Client: The target is Mini-ribonuclease 3 from Eubacteriales: MNLDIFEVLKTGLSIEDVAIDTYSPLTLAFVGDNVYELILRTKVVTDGNTAVNKLNKMTSDLACAKFQCELVNVLMDELNEEEIRVFKRGRNAKSNSKAKNASYNEYKHATGFETLIGYLYLTHNSERIFELLKIGFSKVNGENR

The starting minibinder is: QKSKEKEAKRRYQNIVEDILELEQLIKEYFKIKKAIKNGKKDGDGYTEKDLKEVAEDIKENFKDLKKSIKKFVKLQ

The predicted pose of the binder on its target:
Amino acid sequence: MNLDIFEVLKTGLSIEDVAIDTYSPLTLAFVGDNVYELILRTKVVTDGNTAVNKLNKMTSDLACAKFQCELVNVLMDELNEEEIRVFKRGRNAKSNSKAKNASYNEYKHATGFETLIGYLYLTHNSERIFELLKIGFSKVNGENR
Amino acid sequence: QKSKEKEAKRRYQNIVEDILELEQLIKEYFKIKKAIKNGKKDGDGYTEKDLKEVAEDIKENFKDLKKSIKKFVKLQ
């Protein structure tokens, strides 16, 4: 059974399939930012119910550009050729935004990561997103490889 | 046939995207180089490491462009 968040939304809201090659990398990152945040917040709250201020801080720490950069760096060997190409398009895209407490390079990598997430979501690859995040969180939390 | 034409269009689009990315990266390189020469500004904190990273991105993108062209030509 394939898990496909976009298919559920598409059916529920009568949305048509997208022509993915017409979307800019920053448009993909726009969607990917929110897909990642949804998964992240769900994981944080289900790991342990606690004060909302603590949940907000835990979420902020895991959603920041620095952490997203760490995630994609440990995931590079797991990405296939197409995924690497999508990530690079987002990383190399022009952006006027900058994140507090993140370097230029960290911000670029975070944008590439969000672009990849948005791409996988909109191309019906939600299970791949879950697989990558599970691997990435495991590697960043200090499991030796 | 239709699937071969669809694949050719996809490979052509990869070339176009690589060209546009290369142009953007070159613009970023000179922007960062100028910012470093003019000294650190509030909100612009670029470093020599950033400049070197963009230079490597340019080299990598050029390799990707050559590969995309080869894949397109081989399909023809």
């Amino acid at each position: 059974m394939n898990l496909d968040i976009f298919e559920v939304l598409k059916t529920g809201l009568s949305i048509e399939d997208v022509a993915i090659d017409t979307y800019s990398p920053l448009t993909l990152a726009f969607v990917g930012d929110n897909v990642y945040e949804l998964i992240l917040r769900t994981k944080v709250v289900t790991d342990g119910n606690t004060a909302v201020n603590k949940l907000n801080k835990m979420t902020s720490d895991l959603a920041c550009a620095k952490f997203q950069c760490e995630l994609v760096n440990v995931l590079m060997d797991e990405l296939n050729e197409e995924e690497i190409r999508v990530f690079k398009r987002g990383r190399n895209a022009k952006s006027n935004s900058k994140a507090k407490n993140a370097s230029y390079n960290e911000y670029k990598h975070a944008t590439g990561f969000e672009t990849l997430i948005g791409y996988l979501y909109l191309t019906h690859n939600s299970e791949r997103i879950f697989e990558l995040l599970k691997i990435g969180f495991s590697k960043v939390n200090g499991e030796n490889r | 046939q239709k699937s071969k034409e669809k694949e050719a269009k996809r490979r052509y689009q990869n070339i176009v995207e690589d060209i546009l990315e290369l142009e953007q990266l070159i613009k970023e390189y000179f922007k960062i180089k100028k910012a470093i020469k003019n000294g650190k500004k509030d909100g612009d904190g670029y470093t020599e490491k950033d400049l070197k990273e963009v230079a490597e991105d340019i080299k990598e993108n050029f390799k990707d462009l050559k590969k995309s062209i080869k894949k397109f030509v081989k399909l023809q």

Consultant: Every structure and outcome here comes from computer prediction, not from measurement.

Client: The first variant is Gln13His, in the binder's first helix, where Gln13 has no steady contact with the target. What happens?

Consultant: It is predicted to bind about as well as the start, which remains the running best. His13 only grazes the target's Asp21, probably too lightly to matter.

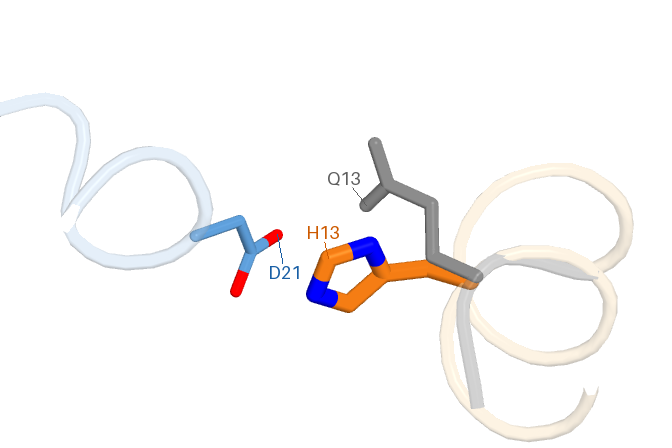
Gln13His near target Asp21, with the old side chain gray, the new one orange and the target's residues blue. In every panel, a dashed line is a polar contact in that particular model; some don't hold up in repeat predictions, and the text doesn't count them.

Client: What about Asp50Glu with Lys67Arg, in the second helix? Asp50 rests against target Tyr104, while Lys67 has no regular partner.

Consultant: This pair is predicted to bind worse and is dropped. The binder sits differently, with Glu50 off Tyr104 and Arg67 against target Met76. Either mutation could be behind the shift.

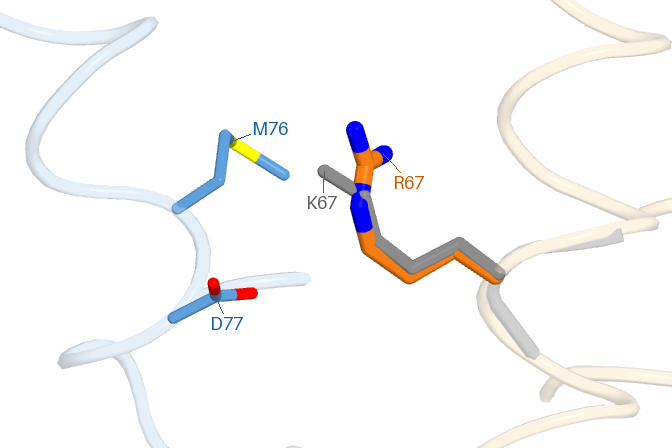
Lys67Arg near target Met76 and Asp77, with the old binder laid onto the new pose.

Client: In the same helix, Asp57 forms salt bridges with target Arg91 and Lys108. How does Asp57Phe fare?

Consultant: It is predicted to bind far better and becomes the running best. Phe57 lies against target Arg91, Tyr104, Lys108 and His109. Arginine and lysine have long hydrocarbon stems, so together with the two rings they plausibly make a good seat for an aromatic side chain. Binder Glu28 takes over the bridge to Lys108 and Glu21 gains a hydrogen bond to target Asn92, though binder Tyr46 leaves Tyr104.

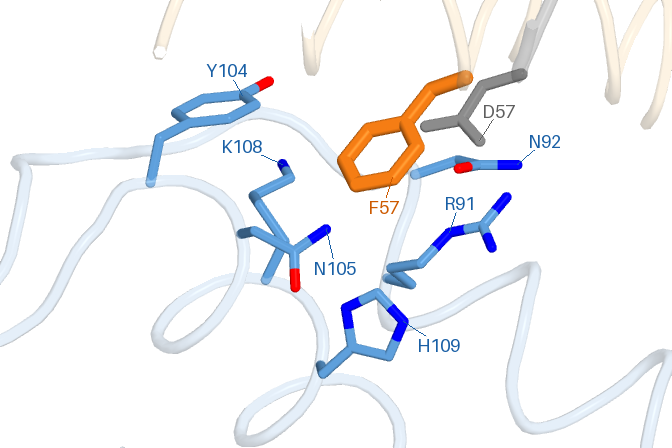
Asp57Phe among target Arg91, Tyr104, Lys108 and His109.

Client: Next come Glu21Asp and Glu60Asp, one in each helix. Glu21 touches target Arg89 and hydrogen-bonds to Asn92, and Glu60 bridges to target Lys88 and Arg91.

Consultant: The variant is predicted to bind better, so both mutations carry forward. Asp21 trades the hydrogen bond for a salt bridge with Arg89, and Asp60 keeps both bridges. The shorter acid at 21 may place its charge better, although neither mutation is tested alone.

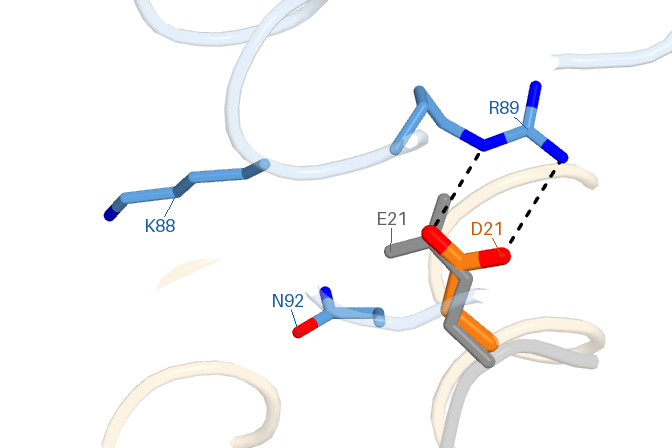
Glu21Asp beside target Lys88, Arg89 and Asn92.

Client: Glu28, in the first helix, now hydrogen-bonds to target Tyr104 and pairs with Lys108. What does Glu28Leu do?

Consultant: Predicted binding is far worse, and Glu28 stays. Leucine still touches Tyr104 but can make neither polar interaction, and binder Ile32 and Phe57 lose contact with that ring. A polar group here may help hold the tyrosine against its neighbours on the binder.

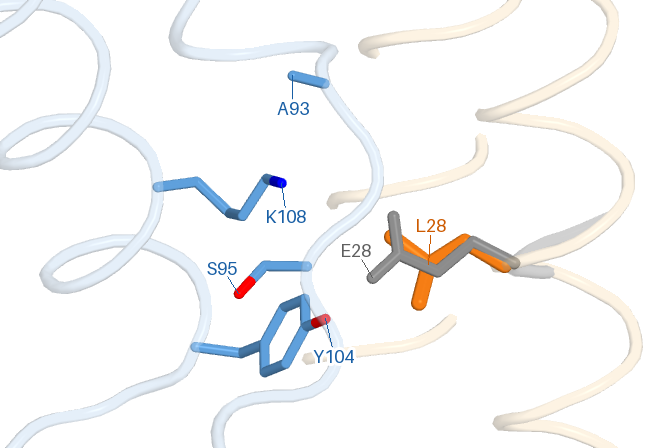
Glu28Leu with target Ala93, Ser95, Tyr104 and Lys108.

Client: And Glu17Asn, Leu25Ser and Glu28Gln together? Along the first helix, Glu17 bridges to target Arg85 and Arg89, Leu25 leans on target Asn92, and Glu28 holds Tyr104 and Lys108.

Consultant: That combination is predicted to bind far worse and is discarded. Asn17 hydrogen-bonds to Arg89 but makes no salt bridge, Ser25 hardly reaches Asn92, and Gln28 merely rests on Tyr104. Binder Asp21 gains a hydrogen bond to Asn92, but removing two acids and a hydrophobic side chain from this basic surface probably outweighs it.

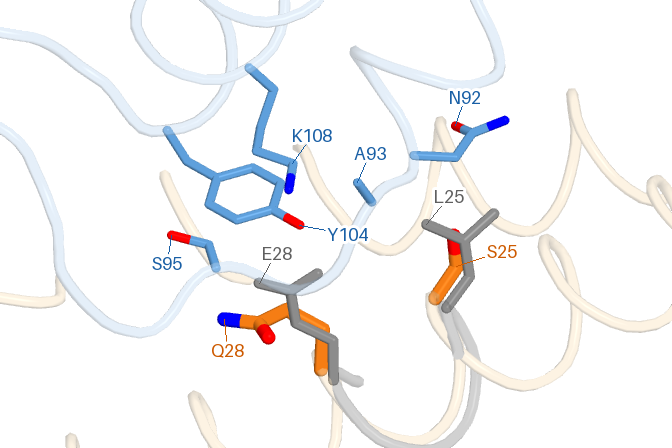
Glu28Gln and Leu25Ser near target Asn92, Tyr104 and Lys108.

Client: What of Asn14Tyr? This first-helix asparagine touches target Arg85 and hydrogen-bonds to it through both backbone and side chain.

Consultant: Predicted binding is essentially unchanged, and so is the running best. Tyr14 keeps the backbone bond and lies against Arg85, which suggests that the side-chain bond is dispensable or that the ring makes up for it.

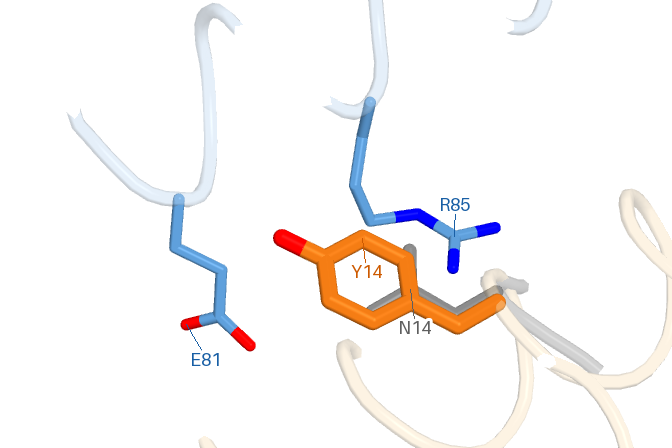
Asn14Tyr beside target Glu81 and Arg85.

Client: Suppose Asn14Tyr comes with Glu53Thr and Asn61Thr, in the second helix. Glu53 touches target Asn105 and hydrogen-bonds to its backbone, and Asn61 just brushes target Asn92.

Consultant: This variant is predicted to bind better, and all three mutations enter the running best. Thr53 nestles against target Tyr104 and Asn105, while Thr61 and binder Asp21 both hydrogen-bond to Asn92. Binder Tyr46 regains Tyr104 as Phe57 loses it, and binder Lys71 loses its bridge to target Glu81. Since Tyr14 alone is neutral, the threonines probably matter, singly or in combination, perhaps because compact polar side chains fit here.

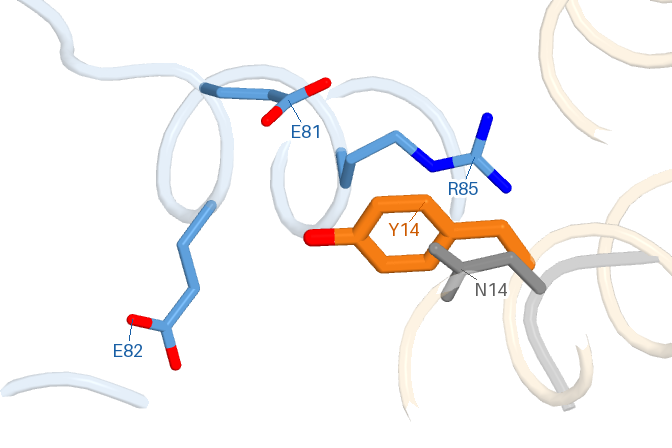
Asn14Tyr with target Glu81, Glu82 and Arg85.

Client: How about Glu28Leu, Asp60Ser and Ser68Gln? Glu28 hydrogen-bonds to target Tyr104, Asp60 bridges to target Lys88 and Arg91, and Ser68, in the second helix, skims target Arg85.

Consultant: They are predicted to bind far worse, and none is kept. Leu28 scarcely meets Tyr104, Ser60 offers only a hydrogen bond to Lys88, and Gln68 grazes target Glu81 and Arg85. Binder Asp64 also switches from Lys88 to Arg85. Glu28Leu is already damaging alone, so the cost of losing the acid at 60 is uncertain.

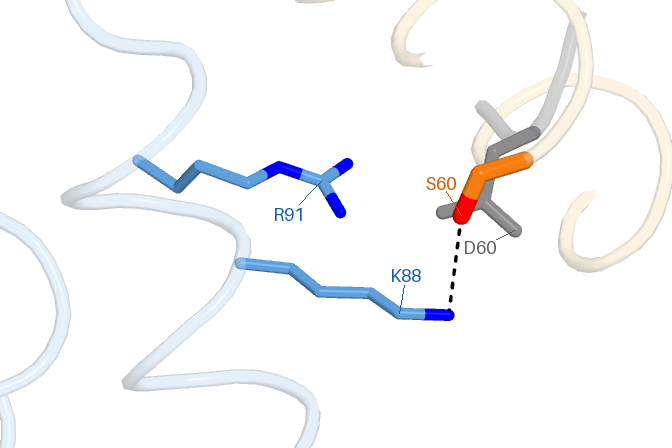
Asp60Ser facing target Lys88 and Arg91.

Client: In the second helix, Asp50 touches target Tyr104 and Asp64 pairs with target Lys88. What follows from Asp50Ser with Asp64Tyr?

Consultant: Binding is predicted to be worse, so both aspartates stay. Ser50 still touches Tyr104, and Tyr64 lies along Lys88 without a charge to offer it. The lost salt bridge is the likelier cause, though the pair cannot be separated.

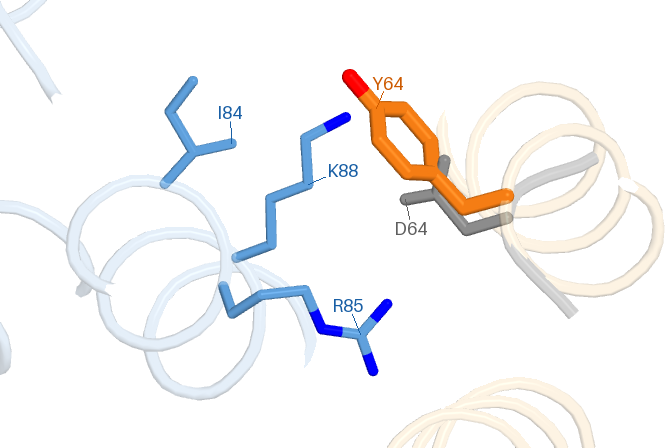
Asp64Tyr near target Ile84, Arg85 and Lys88.

Client: And Val54Ala with Asp60Glu? Val54, also in the second helix, sits against target Tyr104, and Asp60 has its bridges to Lys88 and Arg91.

Consultant: The prediction is about level, leaving the running best in place. Ala54 still reaches Tyr104 and Glu60 makes the same bridges. Binder Phe57 replaces Tyr46 against Tyr104, Thr61 loses its bond to target Asn92, and Glu28 gains one to the backbone of target Ser95. These exchanges may cancel out.

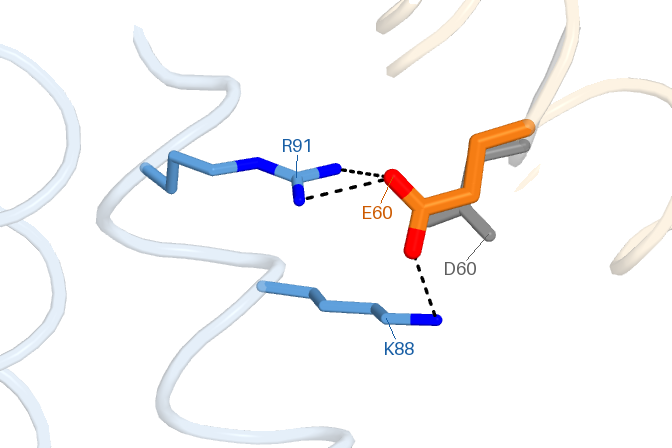
Asp60Glu facing target Lys88 and Arg91.

Client: Another variant combines Tyr14Leu, Glu17Asp and Asp64Thr. Tyr14 lies on target Arg85 with a backbone hydrogen bond, Glu17 bridges to target Arg85 and Arg89, and Asp64 to target Lys88.

Consultant: It is predicted to bind worse and is set aside. Leu14 touches Arg85 without the backbone bond, Asp17 bridges only to Arg89, and Thr64 hardly meets Lys88. Binder Asp21 also loses its bond to target Asn92. Several polar losses probably add up.

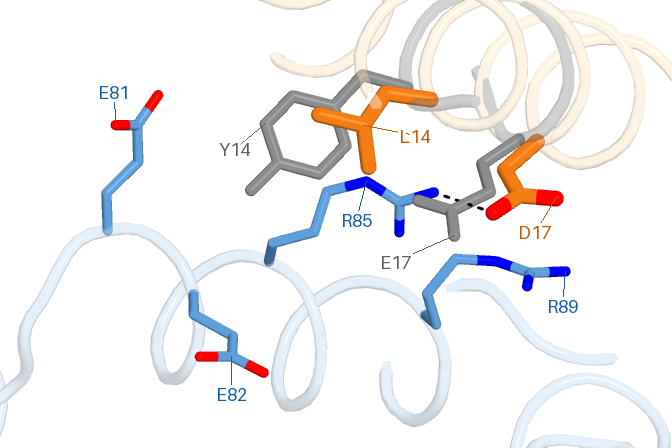
Glu17Asp and Tyr14Leu near target Glu81, Glu82, Arg85 and Arg89.

Client: What about Asp44Lys with Val54Ala? Asp44 is in the binder's loop, without a steady target partner, and Val54 touches target Tyr104.

Consultant: No real change in binding is predicted, and neither is adopted. Lys44 comes near the like charge of target Lys100, apparently at little cost, perhaps because an exposed loop leaves it room. Ala54 again keeps its contact with Tyr104.

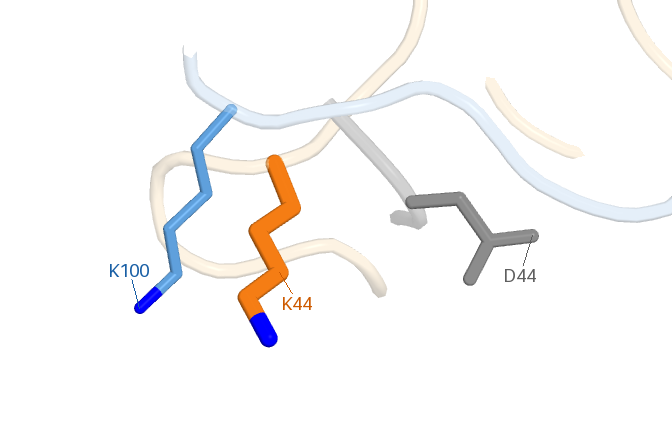
Asp44Lys near target Lys100, with the old binder laid onto the new pose.

Client: In the first helix, Asp21 bridges to target Arg89 and hydrogen-bonds to Asn92, while Gln24 rests on target Lys94. How do Asp21Glu and Gln24Arg do?

Consultant: Together they are predicted to bind worse, so the running best stands. Glu21 keeps the hydrogen bond but loses the bridge, although binder Asp18 picks one up with Arg89. Arg24 bonds to the backbone of Asn92 and touches target Ala93 and Lys94. This fits a preference for the shorter acid at 21, but added positive charge beside Lys94 could also contribute.

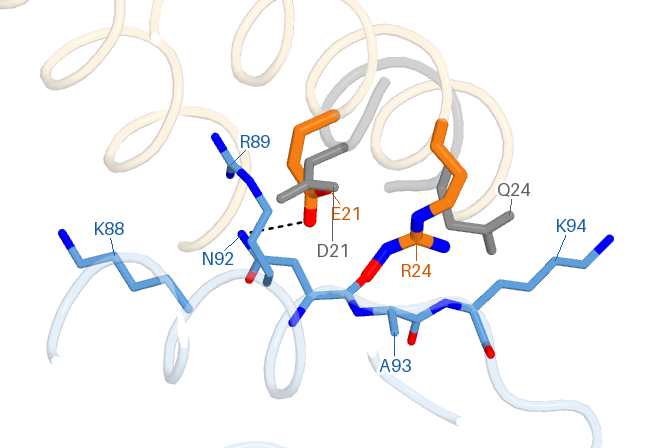
Asp21Glu and Gln24Arg with target Arg89, Asn92, Ala93 and Lys94.

Client: And Asp21Arg alone, replacing that same partner of target Arg89 and Asn92?

Consultant: Worse binding is predicted, and Asp21 stays. Arg21 lies against target Lys88 and Asn92 but brings positive charge close to target Arg85 and Arg89. Binder Tyr14 and Thr61 lose their hydrogen bonds too. Exchanging attraction for repulsion is the likely reason.

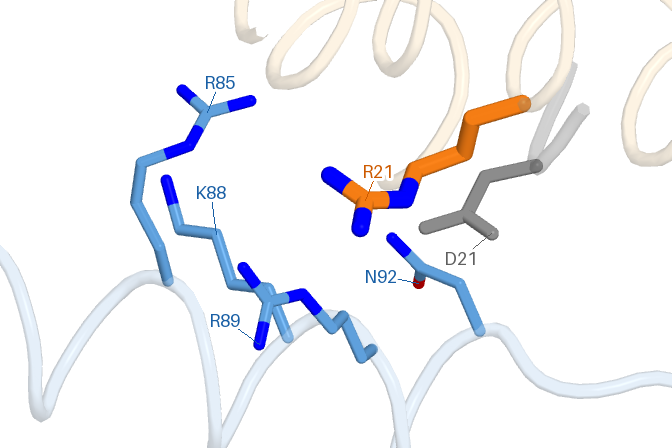
Asp21Arg among target Arg85, Lys88, Arg89 and Asn92.

Client: What happens with Lys49Glu and Asp60Glu? Lys49, in the second helix, makes no lasting target contact, and Asp60 pairs with target Lys88 and Arg91.

Consultant: The variant is predicted to bind much like the running best, which is retained. Glu49 finds no partner and Glu60 preserves both bridges, so position 60 seems to accept either acid.

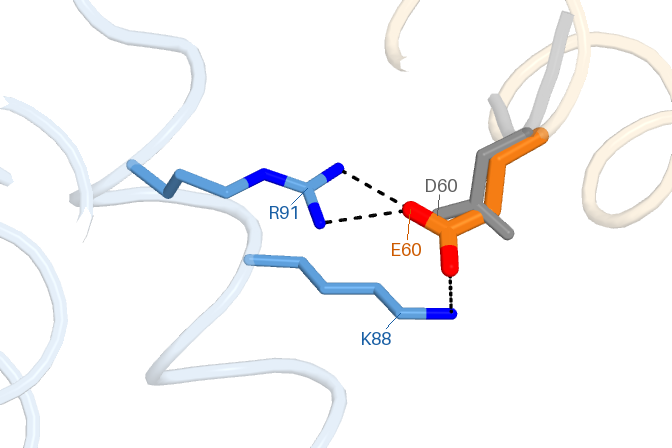
Asp60Glu beside target Lys88 and Arg91.

Client: How about Glu17Ile with Lys71His? Glu17 bridges to target Arg85 and Arg89, while Lys71, late in the second helix, only brushes target Glu81.

Consultant: This pair is predicted to bind far worse and is rejected. The binder cannot be placed reliably, so there are no new contacts to explain the result. Losing the acid between two arginines is a reasonable suspect, but His71 cannot be cleared.

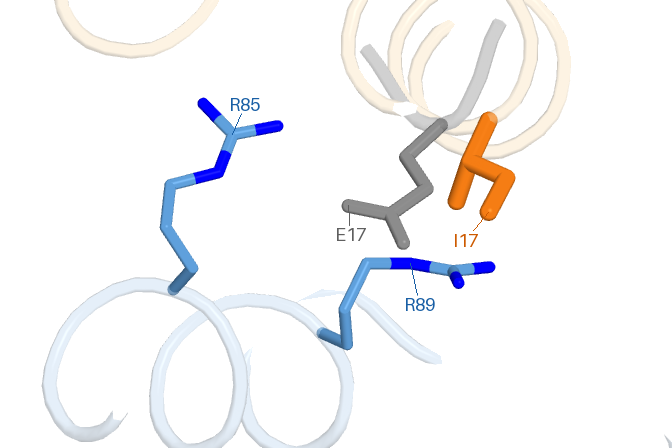
Glu17Ile near target Arg85 and Arg89, with the variant laid onto the earlier design's pose.

Client: And Glu17Asp, Lys27Glu and Glu28Gln, all in the first helix? Glu17 holds those two target arginines, Lys27 has no steady contact, and Glu28 hydrogen-bonds to target Tyr104.

Consultant: Predicted binding is about the same, so the running best holds. Asp17 keeps the Arg89 bridge, and Glu27 adds one to target Lys94. Gln28 hydrogen-bonds to target Tyr104, Lys108 and the backbone of Asn92. A neutral polar side chain can apparently serve at 28 when it makes such bonds, though the new bridge may mask a loss.

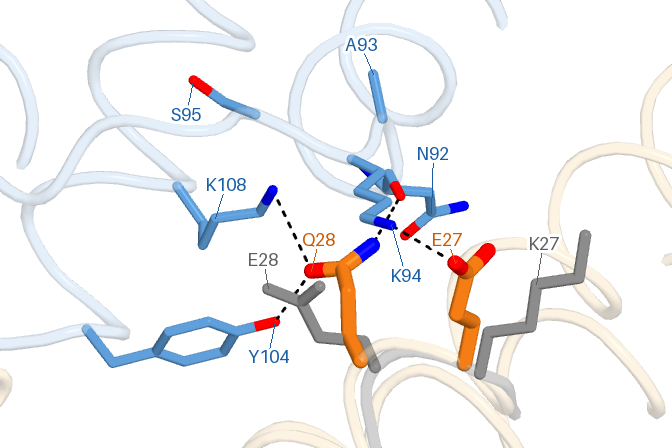
Glu28Gln and Lys27Glu with target Asn92, Lys94, Tyr104 and Lys108.

Client: Which design comes out best overall?

Consultant: The one carrying Asn14Tyr, Glu21Asp, Glu53Thr, Asp57Phe, Glu60Asp and Asn61Thr. It is predicted to bind far better than the start, with a confidently modelled interface. Its sequence is: QKSKEKEAKRRYQYIVEDILDLEQLIKEYFKIKKAIKNGKKDGDGYTEKDLKTVAEFIKDTFKDLKKSIKKFVKLQ

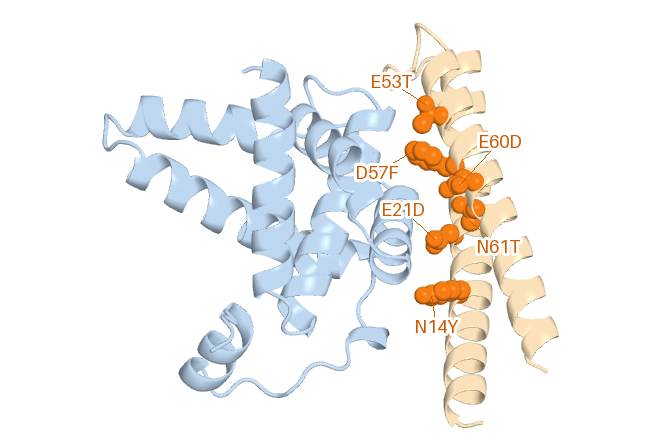
The final complex, with the target pale blue, the binder pale orange and side chains that differ from the start as orange spheres.

Client: So what does this target want from a binder?

Consultant: The predictions favor acids facing its basic helix: binder positions 17 and 21 toward target Arg85 and Arg89, and 60 and 64 toward target Lys88 and Arg91. Aspartate looks preferable at 21, while either acid serves at 60. They also favor phenylalanine at 57, the clearest single gain, against target Arg91, Lys108 and His109. Position 28 does best with a hydrogen-bonding partner for target Tyr104, and threonines at 53 and 61 appear to suit target Asn105 and Asn92, though that evidence is joint.

The predictions argue against leucine at 28 and arginine at 21 and, from combined mutations only, against removing the acids at 17, 60 or 64. Changes at peripheral binder positions such as 13, 44 and 49 show little predicted benefit.